The target is an antitoxin from unclassified Candidatus Gastranaerophilales, possibly just one domain of it.

Target sequence: MKTRFYYQIDYIDENGFANYIDTFCENKLKKAKKHWKILSLAQACISRDTYFVLDMYSYQEDETGLAIDDTDEWIKQILPERK

Starting nanobody, numbered sequentially along the chain: QVQLVESGGGLVQAGDSLRLSCAASGRTNAINFMAWFRQAPGKEREFVAAIHLRYGGTYYADSVRGRFTISKDNAKNTVNLRMNSLKSEDTAIYYCAALLFKVNSYIPGEEYYKYWGQGTQVTVSS

A model of the two together, with the target as the first chain:
């Protein structure tokens, strides 16, 4: 098995629920950050109780390169940066 | 693989408060939500409350809203349910459950929760 990564943007609503927006493969971190920033700037004009996060996740691939179900794990929040 | 262990159940009087705890171990980074369900004698298991482990969002069944509070302790991978103003109809076995990363939207549906604890009995006498 081989560990792979991806980046995901979620919208965090005023109740603290995460709502899926988009994913980016492991070599597209710069694109993901750019998209996060665009979304976050627009949201600041609308509501202060909601925000976007960009998180890093891992999953496993089998020897044929197929993703293995139920192997996803959260690794860290990329943006906004946390203390 | 995730293991869930509930504690804190017991016999109390109507109007009392009680705190349940659920400790998670194993692949805890795979968990998106932790929730409490309950099953009263002769009834189907029903959703009580859930919390998002990352972002803290909470969701409550209407029957417990305002009386029960779900909270998390990330340092211990533990979720608590504080139950205030208990009524006899709150008598049930309370189950802790874990919903994995791939299901973000349907919090009350028990079929989406992959891992379950053994249950802890709560009895409220009037």
């Amino acid at each position: 098995m081989k560990t792979r990564f991806y980046y995901q943007i979620d919208y965090i609503d005023e109740n603290g629920f995460a709502n899926y927006i988009d994913t980016f493969c492991e070599n597209k971190l710069k694109k993901a950050k750019k998209h996060w920033k665009i979304l976050s700037l627009a949201q600041a004009c609308i509501s202060r109780d909601t925000y976007f996060v960009l998180d890093m996740y891992s999953y496993q691939e089998d020897e044929t390169g197929l993703a293995i179900d139920d192997t996803d794990e959260w690794i860290k929040q990329i943006l906004p940066e946390r203390k | 693989q995730v293991q869930l262990v509930e504690s804190g159940g017991g016999l109390v009087q109507a109007g009392d408060s009680l705190r349940l705890s659920c400790a998670a171990s194993g692949r805890t980074n795979a968990i998106n939500f932790m929730a409490w369900f309950r099953q009263a004698p002769g009834k189907e298991r029903e959703f009580v409350a859930a919390i998002h482990l990352r972002y803290g969002g909470t969701y409550y069944a209407d029957s417990v809203r305002g009386r029960f509070t779900i909270s998390k302790d990330n340092a211990k991978n533990t979720v608590n349910l504080r139950m205030n103003s208990l009524k006899s109809e709150d008598t049930a076995i309370y189950y802790c459950a874990a919903l994995l990363f791939k299901v973000n939207s349907y919090i009350p549906g028990e079929e989406y929760y992959k891992y379950w604890g053994q249950g802890t009995q709560v009895t409220v006498s009037s």

Every structure here, and every gain, loss or tie, is a computational estimate rather than a measurement.

## Mutant 1: position 27

R to F at position 27, in CDR1, was a large predicted loss for binding. R27 had formed a salt bridge with the target's E73 and hydrogen bonds to the backbone of its D70 and D72. Phenylalanine can supply neither to this acidic stretch, which probably explains why the mutant could not be placed reliably on the target.

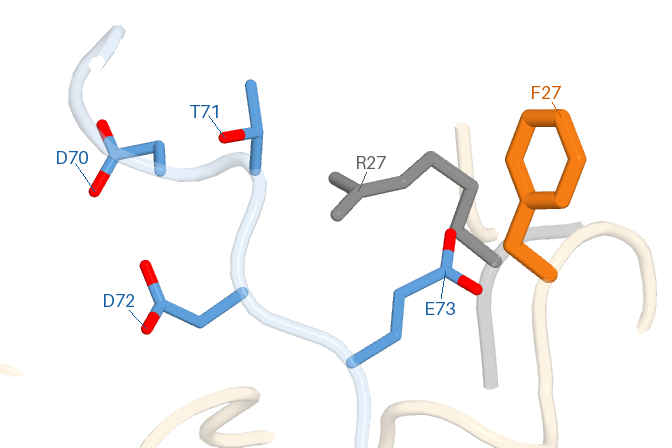
R to F at position 27 near target D70, T71, D72 and E73, with the old side chain gray, the new one orange and target residues blue. In every panel, a dashed line is a polar contact in that particular model; a bond that most other predictions lack is treated as absent in the text.

## Mutant 2: position 53

With L to W at position 53, in CDR2, the target was predicted to be engaged better than by the starting design. Neither side chain made lasting contact with the target, but the binder's neighboring H52 now packed against target A18. The effect may have been indirect, through the shape of the loop. This became the working design.

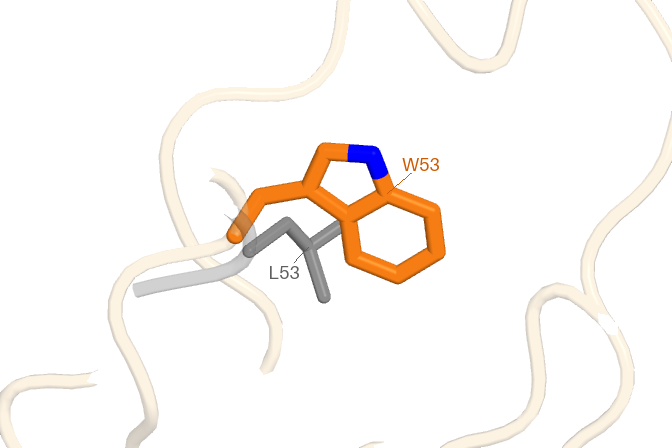
L to W at position 53, with no target residue near enough to draw.

## Mutant 3: position 27

The variant with R to W at position 27 looked, in the prediction, like a far worse binder than the working design. R27 had been hydrogen bonding to the target backbone from D70 to D72 while packing and pairing with E73. With tryptophan, no dependable complex emerged. As with phenylalanine, aromatic bulk was apparently no substitute for a flexible, positively charged donor.

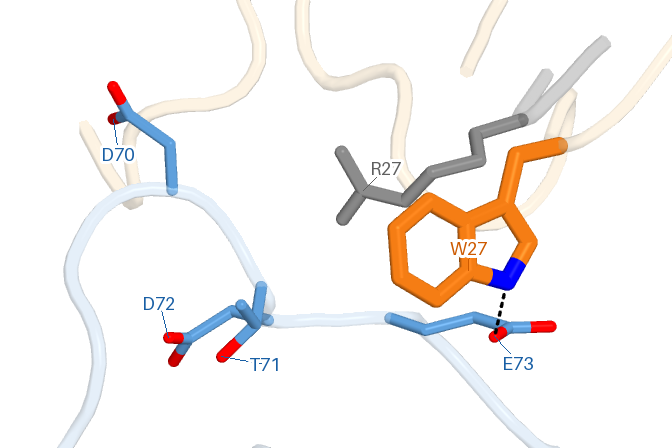
R to W at position 27, beside target D70, T71, D72 and E73.

## Mutant 4: position 54

With R to S at position 54, in CDR2, the binder was expected to hold the target much less avidly. R54 had lain against the target's W74. Serine kept no stable contact, and the nanobody docked differently. It was probably too short to cover the indole ring.

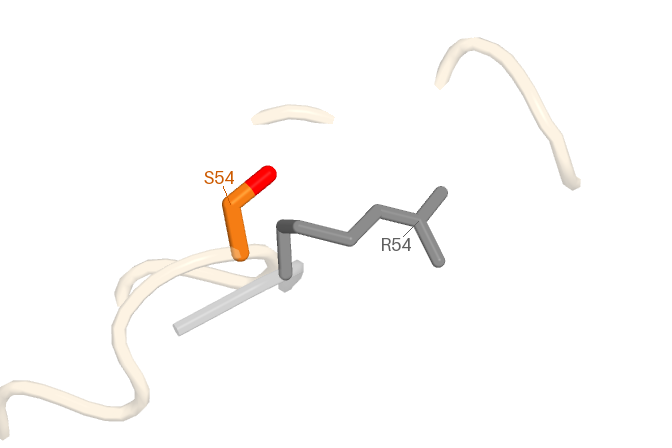
R to S at position 54, with the old binder laid onto the new pose and no target residue near enough to draw.

## Mutant 5: position 106

For Y to N at position 106, in CDR3, the computed verdict was neutral. Y106 had hydrogen bonded to target N19, while asparagine found no consistent partner. That bond seemed dispensable, but with nothing gained, the working design kept tyrosine.

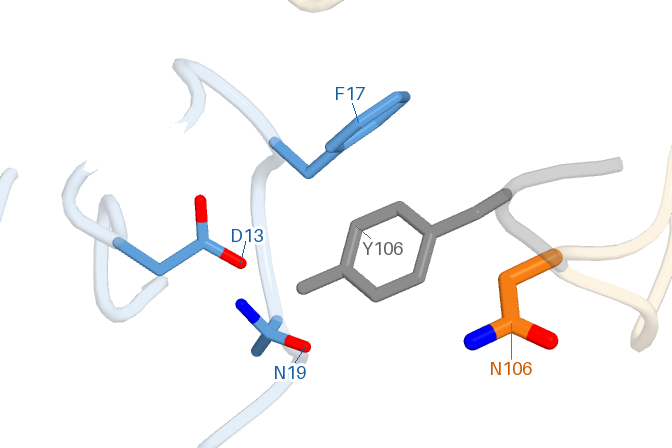
Y to N at position 106, near target D13, F17 and N19.

## Mutant 6: position 101

F to L at position 101, in CDR3, was a predicted gain for binding. F101 had rested against target Y57 and D72. Leucine kept both and also reached E73 and W74, although the W74 contact came and went in later models. A smaller, branched hydrophobe may have fitted this spot more snugly than a flat ring. The substitution was carried forward.

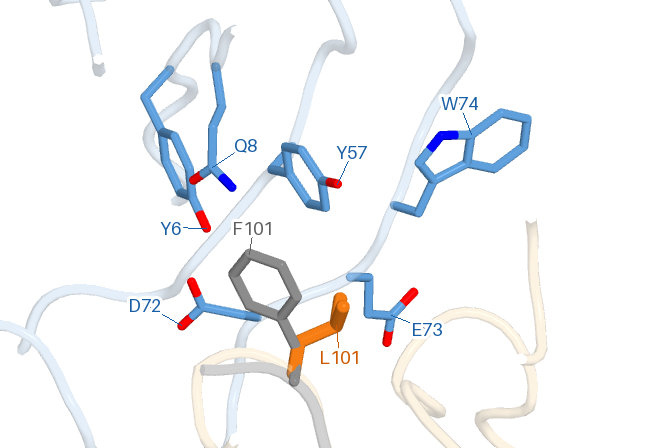
F to L at position 101, among target Y6, Q8, Y57, D72, E73 and W74.

## Mutant 7: position 107

With I to L at position 107, in CDR3, the modelled binder engaged the target better than the working design did. Both isomers only grazed target F17, so the contacts did not explain the difference. L107 joined W53 and L101 in the working design.

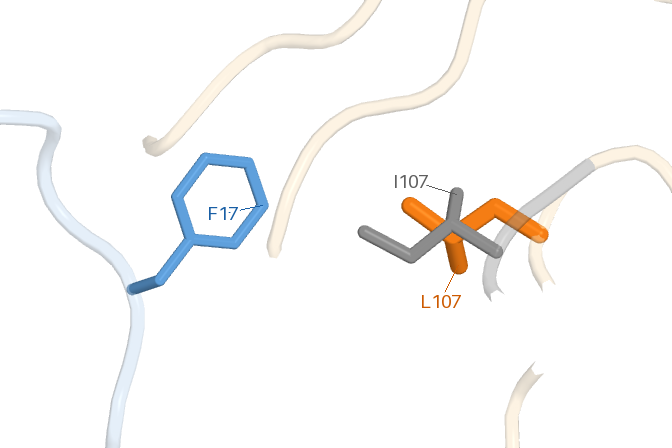
I to L at position 107, next to target F17.

## Mutant 8: position 57

The variant with G to N at position 57, in CDR2, looked like a much weaker binder in the prediction. G57 had made a backbone-to-backbone hydrogen bond with target G16. Asparagine lost it, instead touching target F17 and bonding to the backbone of A18. The close approach of the two main chains probably depended on glycine having no side chain.

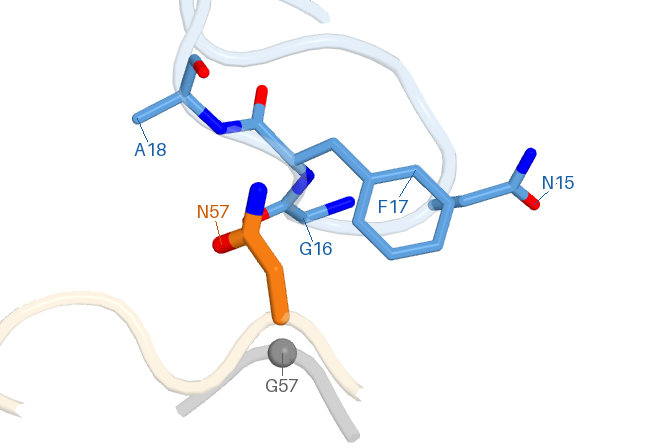
G to N at position 57, beside target N15, G16, F17 and A18.

## Mutant 9: position 54

With R to I at position 54, the binder was predicted to grip the target less avidly. Isoleucine still packed against target W74, and the binder's L101 touched that residue too, but its N29 lost a hydrogen bond to the W74 backbone. Hydrophobic contact alone did not seem to replace arginine, whose long, flat-tipped cation suits an aromatic face.

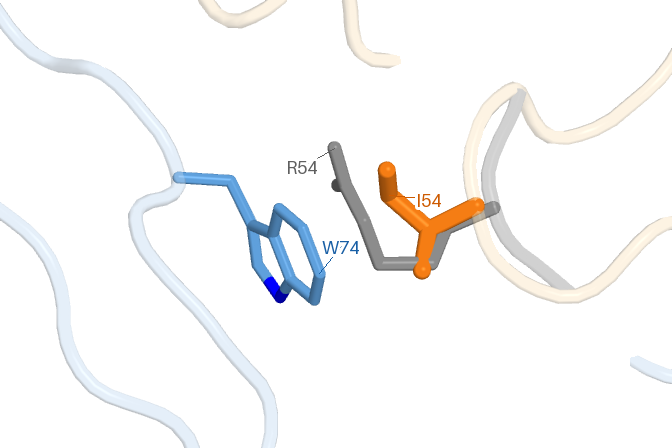
R to I at position 54, against target W74.

## Mutant 10: position 107

L to E at position 107 was computed to destabilize binding. Leucine's glancing touch on target F17 gave way to no persistent contact at all. A carboxylate is a poor neighbor for a phenyl ring, so even this peripheral site may prefer a nonpolar residue.

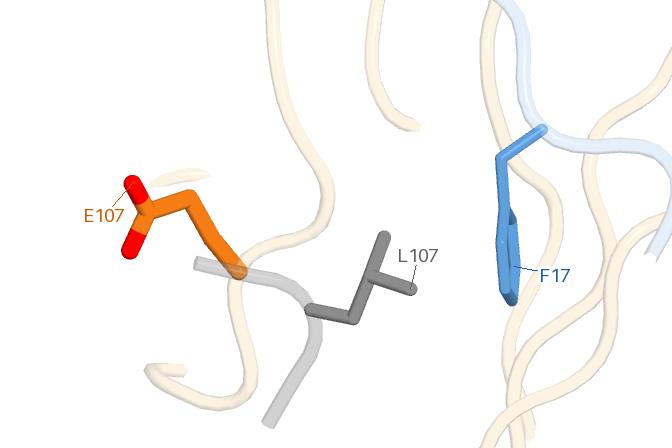
L to E at position 107, near target F17.

## Mutant 11: position 30

A to Y at position 30, in CDR1, was a large loss for predicted binding. Alanine had just brushed target D72 and E73, and with tyrosine the complex could not be modelled convincingly. The light contact may have concealed a tight space with no room for a ring.

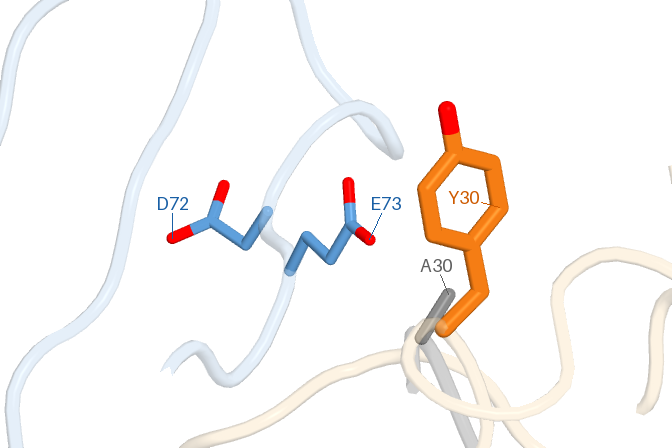
A to Y at position 30, beside target D72 and E73.

## Mutant 12: position 29

With N to R at position 29, in CDR1, predicted engagement was worse than in the working design. N29 had packed against target W74 and hydrogen bonded to its backbone through both main chain and side chain. Arginine kept the main-chain bond but gave up the rest and lay against target E73. Even beside an acid, added positive charge apparently could not make up for the short amide's fit.

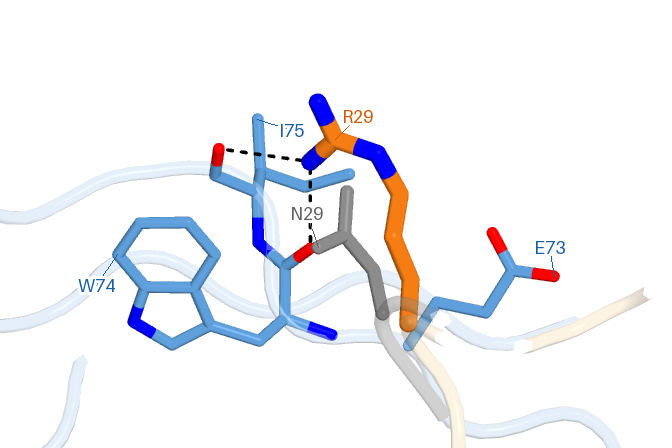
N to R at position 29, alongside target E73, W74 and I75.

## Mutant 13: position 29

The variant with N to D at position 29 came out of the prediction as a far poorer binder. Asparagine's hold on target W74 gave way to an uncertain placement of the whole nanobody. Aspartate is nearly the same shape, but it lacks the amide donor and brings negative charge close to target E73. Together with the arginine result, this suggested that both length and hydrogen bonding mattered.

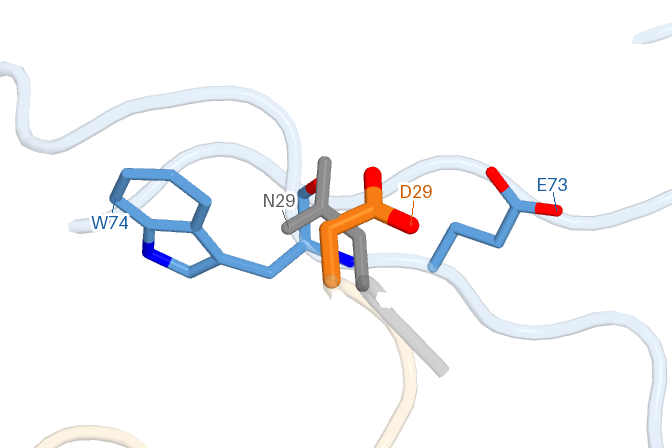
N to D at position 29 near target E73 and W74, with the variant laid onto the earlier design's pose.

## Mutant 14: position 30

With A to I at position 30, the binder was expected to bind less avidly. Where alanine had skimmed target D72 and E73, isoleucine packed against E73, but the binder's R27 lost its hydrogen bonds to the target backbone from D70 to D72. As with tyrosine, extra bulk seemed to crowd the site, here at a neighbor's expense.

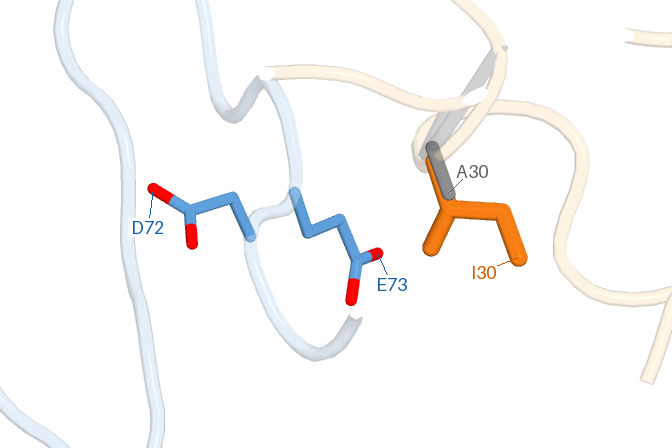
A to I at position 30, beside target D72 and E73.

## Mutant 15: position 54

For R to N at position 54, the computed verdict was destabilizing. Asparagine still touched target W74, so the contacts alone did not account for the drop. Serine, isoleucine and asparagine are all shorter than arginine and uncharged, so reach, a cation–π interaction or both may have been missing.

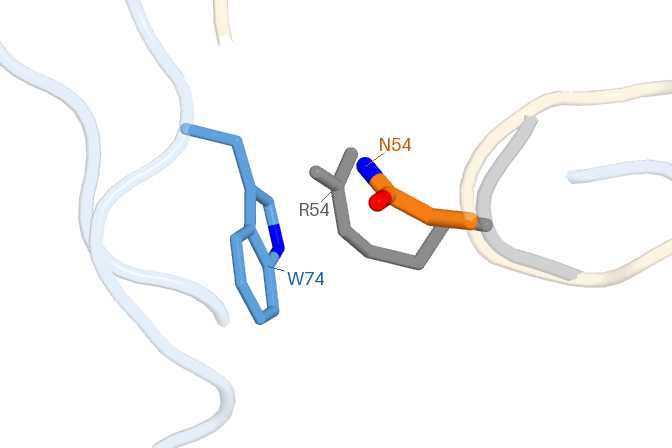
R to N at position 54, against target W74.

## Mutant 16: position 101

L to K at position 101 was a large predicted loss. Leucine had nestled against target Y57, D72 and E73, whereas lysine held no lasting contact. The binder's K102 stopped packing against target D72 and hydrogen bonded to target Y6 and Q8, while its N104 bonded to the backbone of target Y20. These new bonds did not compensate. Despite the nearby acids, the site seemed to want nonpolar packing, which both leucine and phenylalanine had offered.

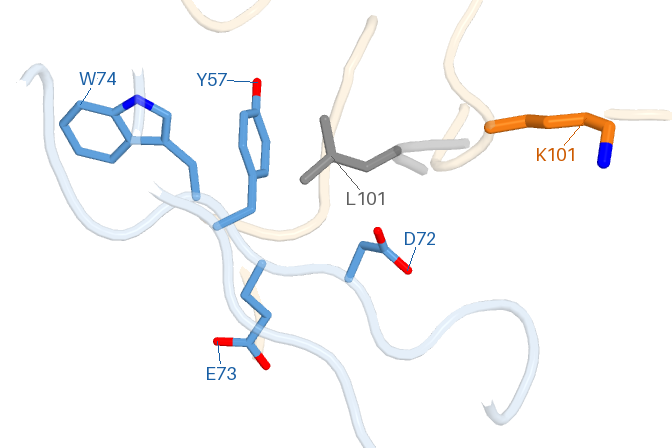
L to K at position 101, near target Y57, D72, E73 and W74.

## Mutant 17: position 33

With F to P at position 33, in CDR1, the target was engaged far worse in the model. F33 had packed against target F17, which proline hardly reached. The binder's H52 and Y106 picked up contact with that ring, and its N29 with target E73. However, R27 lost its packing on E73, and N29 its packing and side-chain bond with target W74. Proline probably both removed an aromatic pairing and distorted the loop.

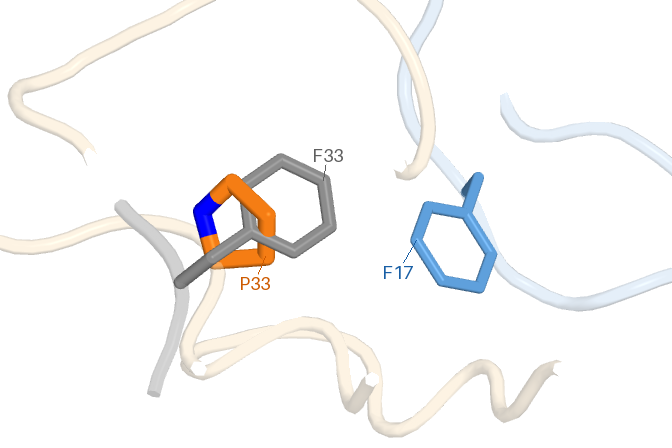
F to P at position 33, next to target F17.

## Mutant 18: position 55

The variant with Y to R at position 55, in CDR2, was predicted to be a much worse binder. Y55 had set its ring against target I12 and V53 and hydrogen bonded to target D55 and Q77. Arginine yielded no trustworthy binding arrangement. It could in principle pair with that aspartate, but was presumably a poor match for the hydrophobic residues.

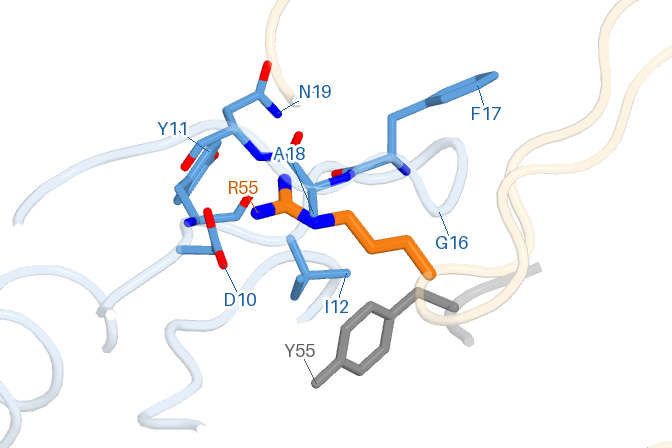
Y to R at position 55 near target I12, F17 and A18, with the variant laid onto the earlier design's pose.

## Mutant 19: position 55

With Y to V at position 55, the binder was expected to bind far less avidly. Again no reliable complex was found. Valine could suit target I12 and V53, but it is short and cannot hydrogen bond to target D55 or Q77 through its side chain. The two substitutions suggested that this site needed both tyrosine's ring and its polar tip.

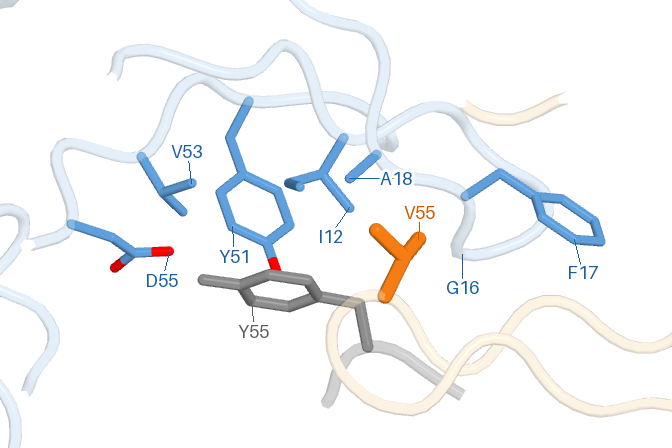
Y to V at position 55 near target I12, V53 and D55, with the variant laid onto the earlier design's pose.

## The best design and what the target wants

The best design was mutant 7, carrying L to W at position 53, F to L at position 101 and I to L at position 107. It was predicted to bind far better than the start, with a confidently modelled interface.

Final sequence: QVQLVESGGGLVQAGDSLRLSCAASGRTNAINFMAWFRQAPGKEREFVAAIHWRYGGTYYADSVRGRFTISKDNAKNTVNLRMNSLKSEDTAIYYCAALLLKVNSYLPGEEYYKYWGQGTQVTVSS

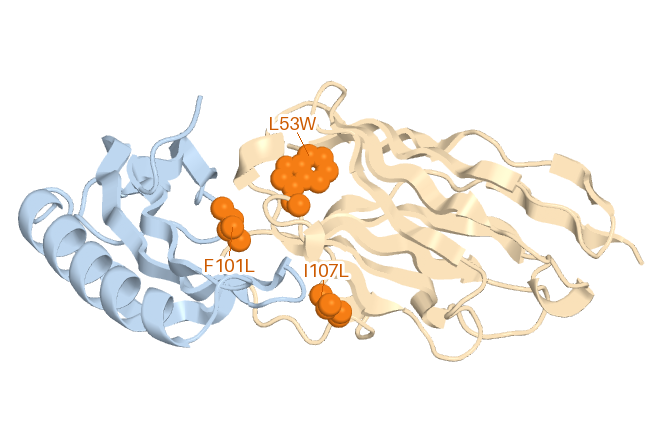
The whole final complex, with the target pale blue, the binder pale orange and the side chains that differ from the start as orange spheres.

Along the target's acidic stretch from D70 to E73, the predictions favored arginine at binder position 27, asparagine at 29 to hold the adjacent W74, and a small alanine at 30. At binder position 101 they favored leucine, packed against target Y57, D72 and E73. The binder's L100 and K114 also met target D70, and its K102 met Y6 and D72, though none of these was varied.

Elsewhere, the predictions favored the binder's R54 against target W74, F33 against target F17, G57 for backbone pairing with target G16, and Y55 for the mixed nonpolar and polar site at target I12, V53, D55 and Q77. Binder W53 and L107 helped with little or no direct contact, and position 106 tolerated asparagine.

The predictions argued against aromatics at binder position 27, bulk at 30, a side chain at 57, proline at 33, shorter residues at 54, replacing the tyrosine at 55, and the charges tried at 29, 101 and 107. New contacts tended not to pay when they displaced the backbone hydrogen bonds and close packing already in place.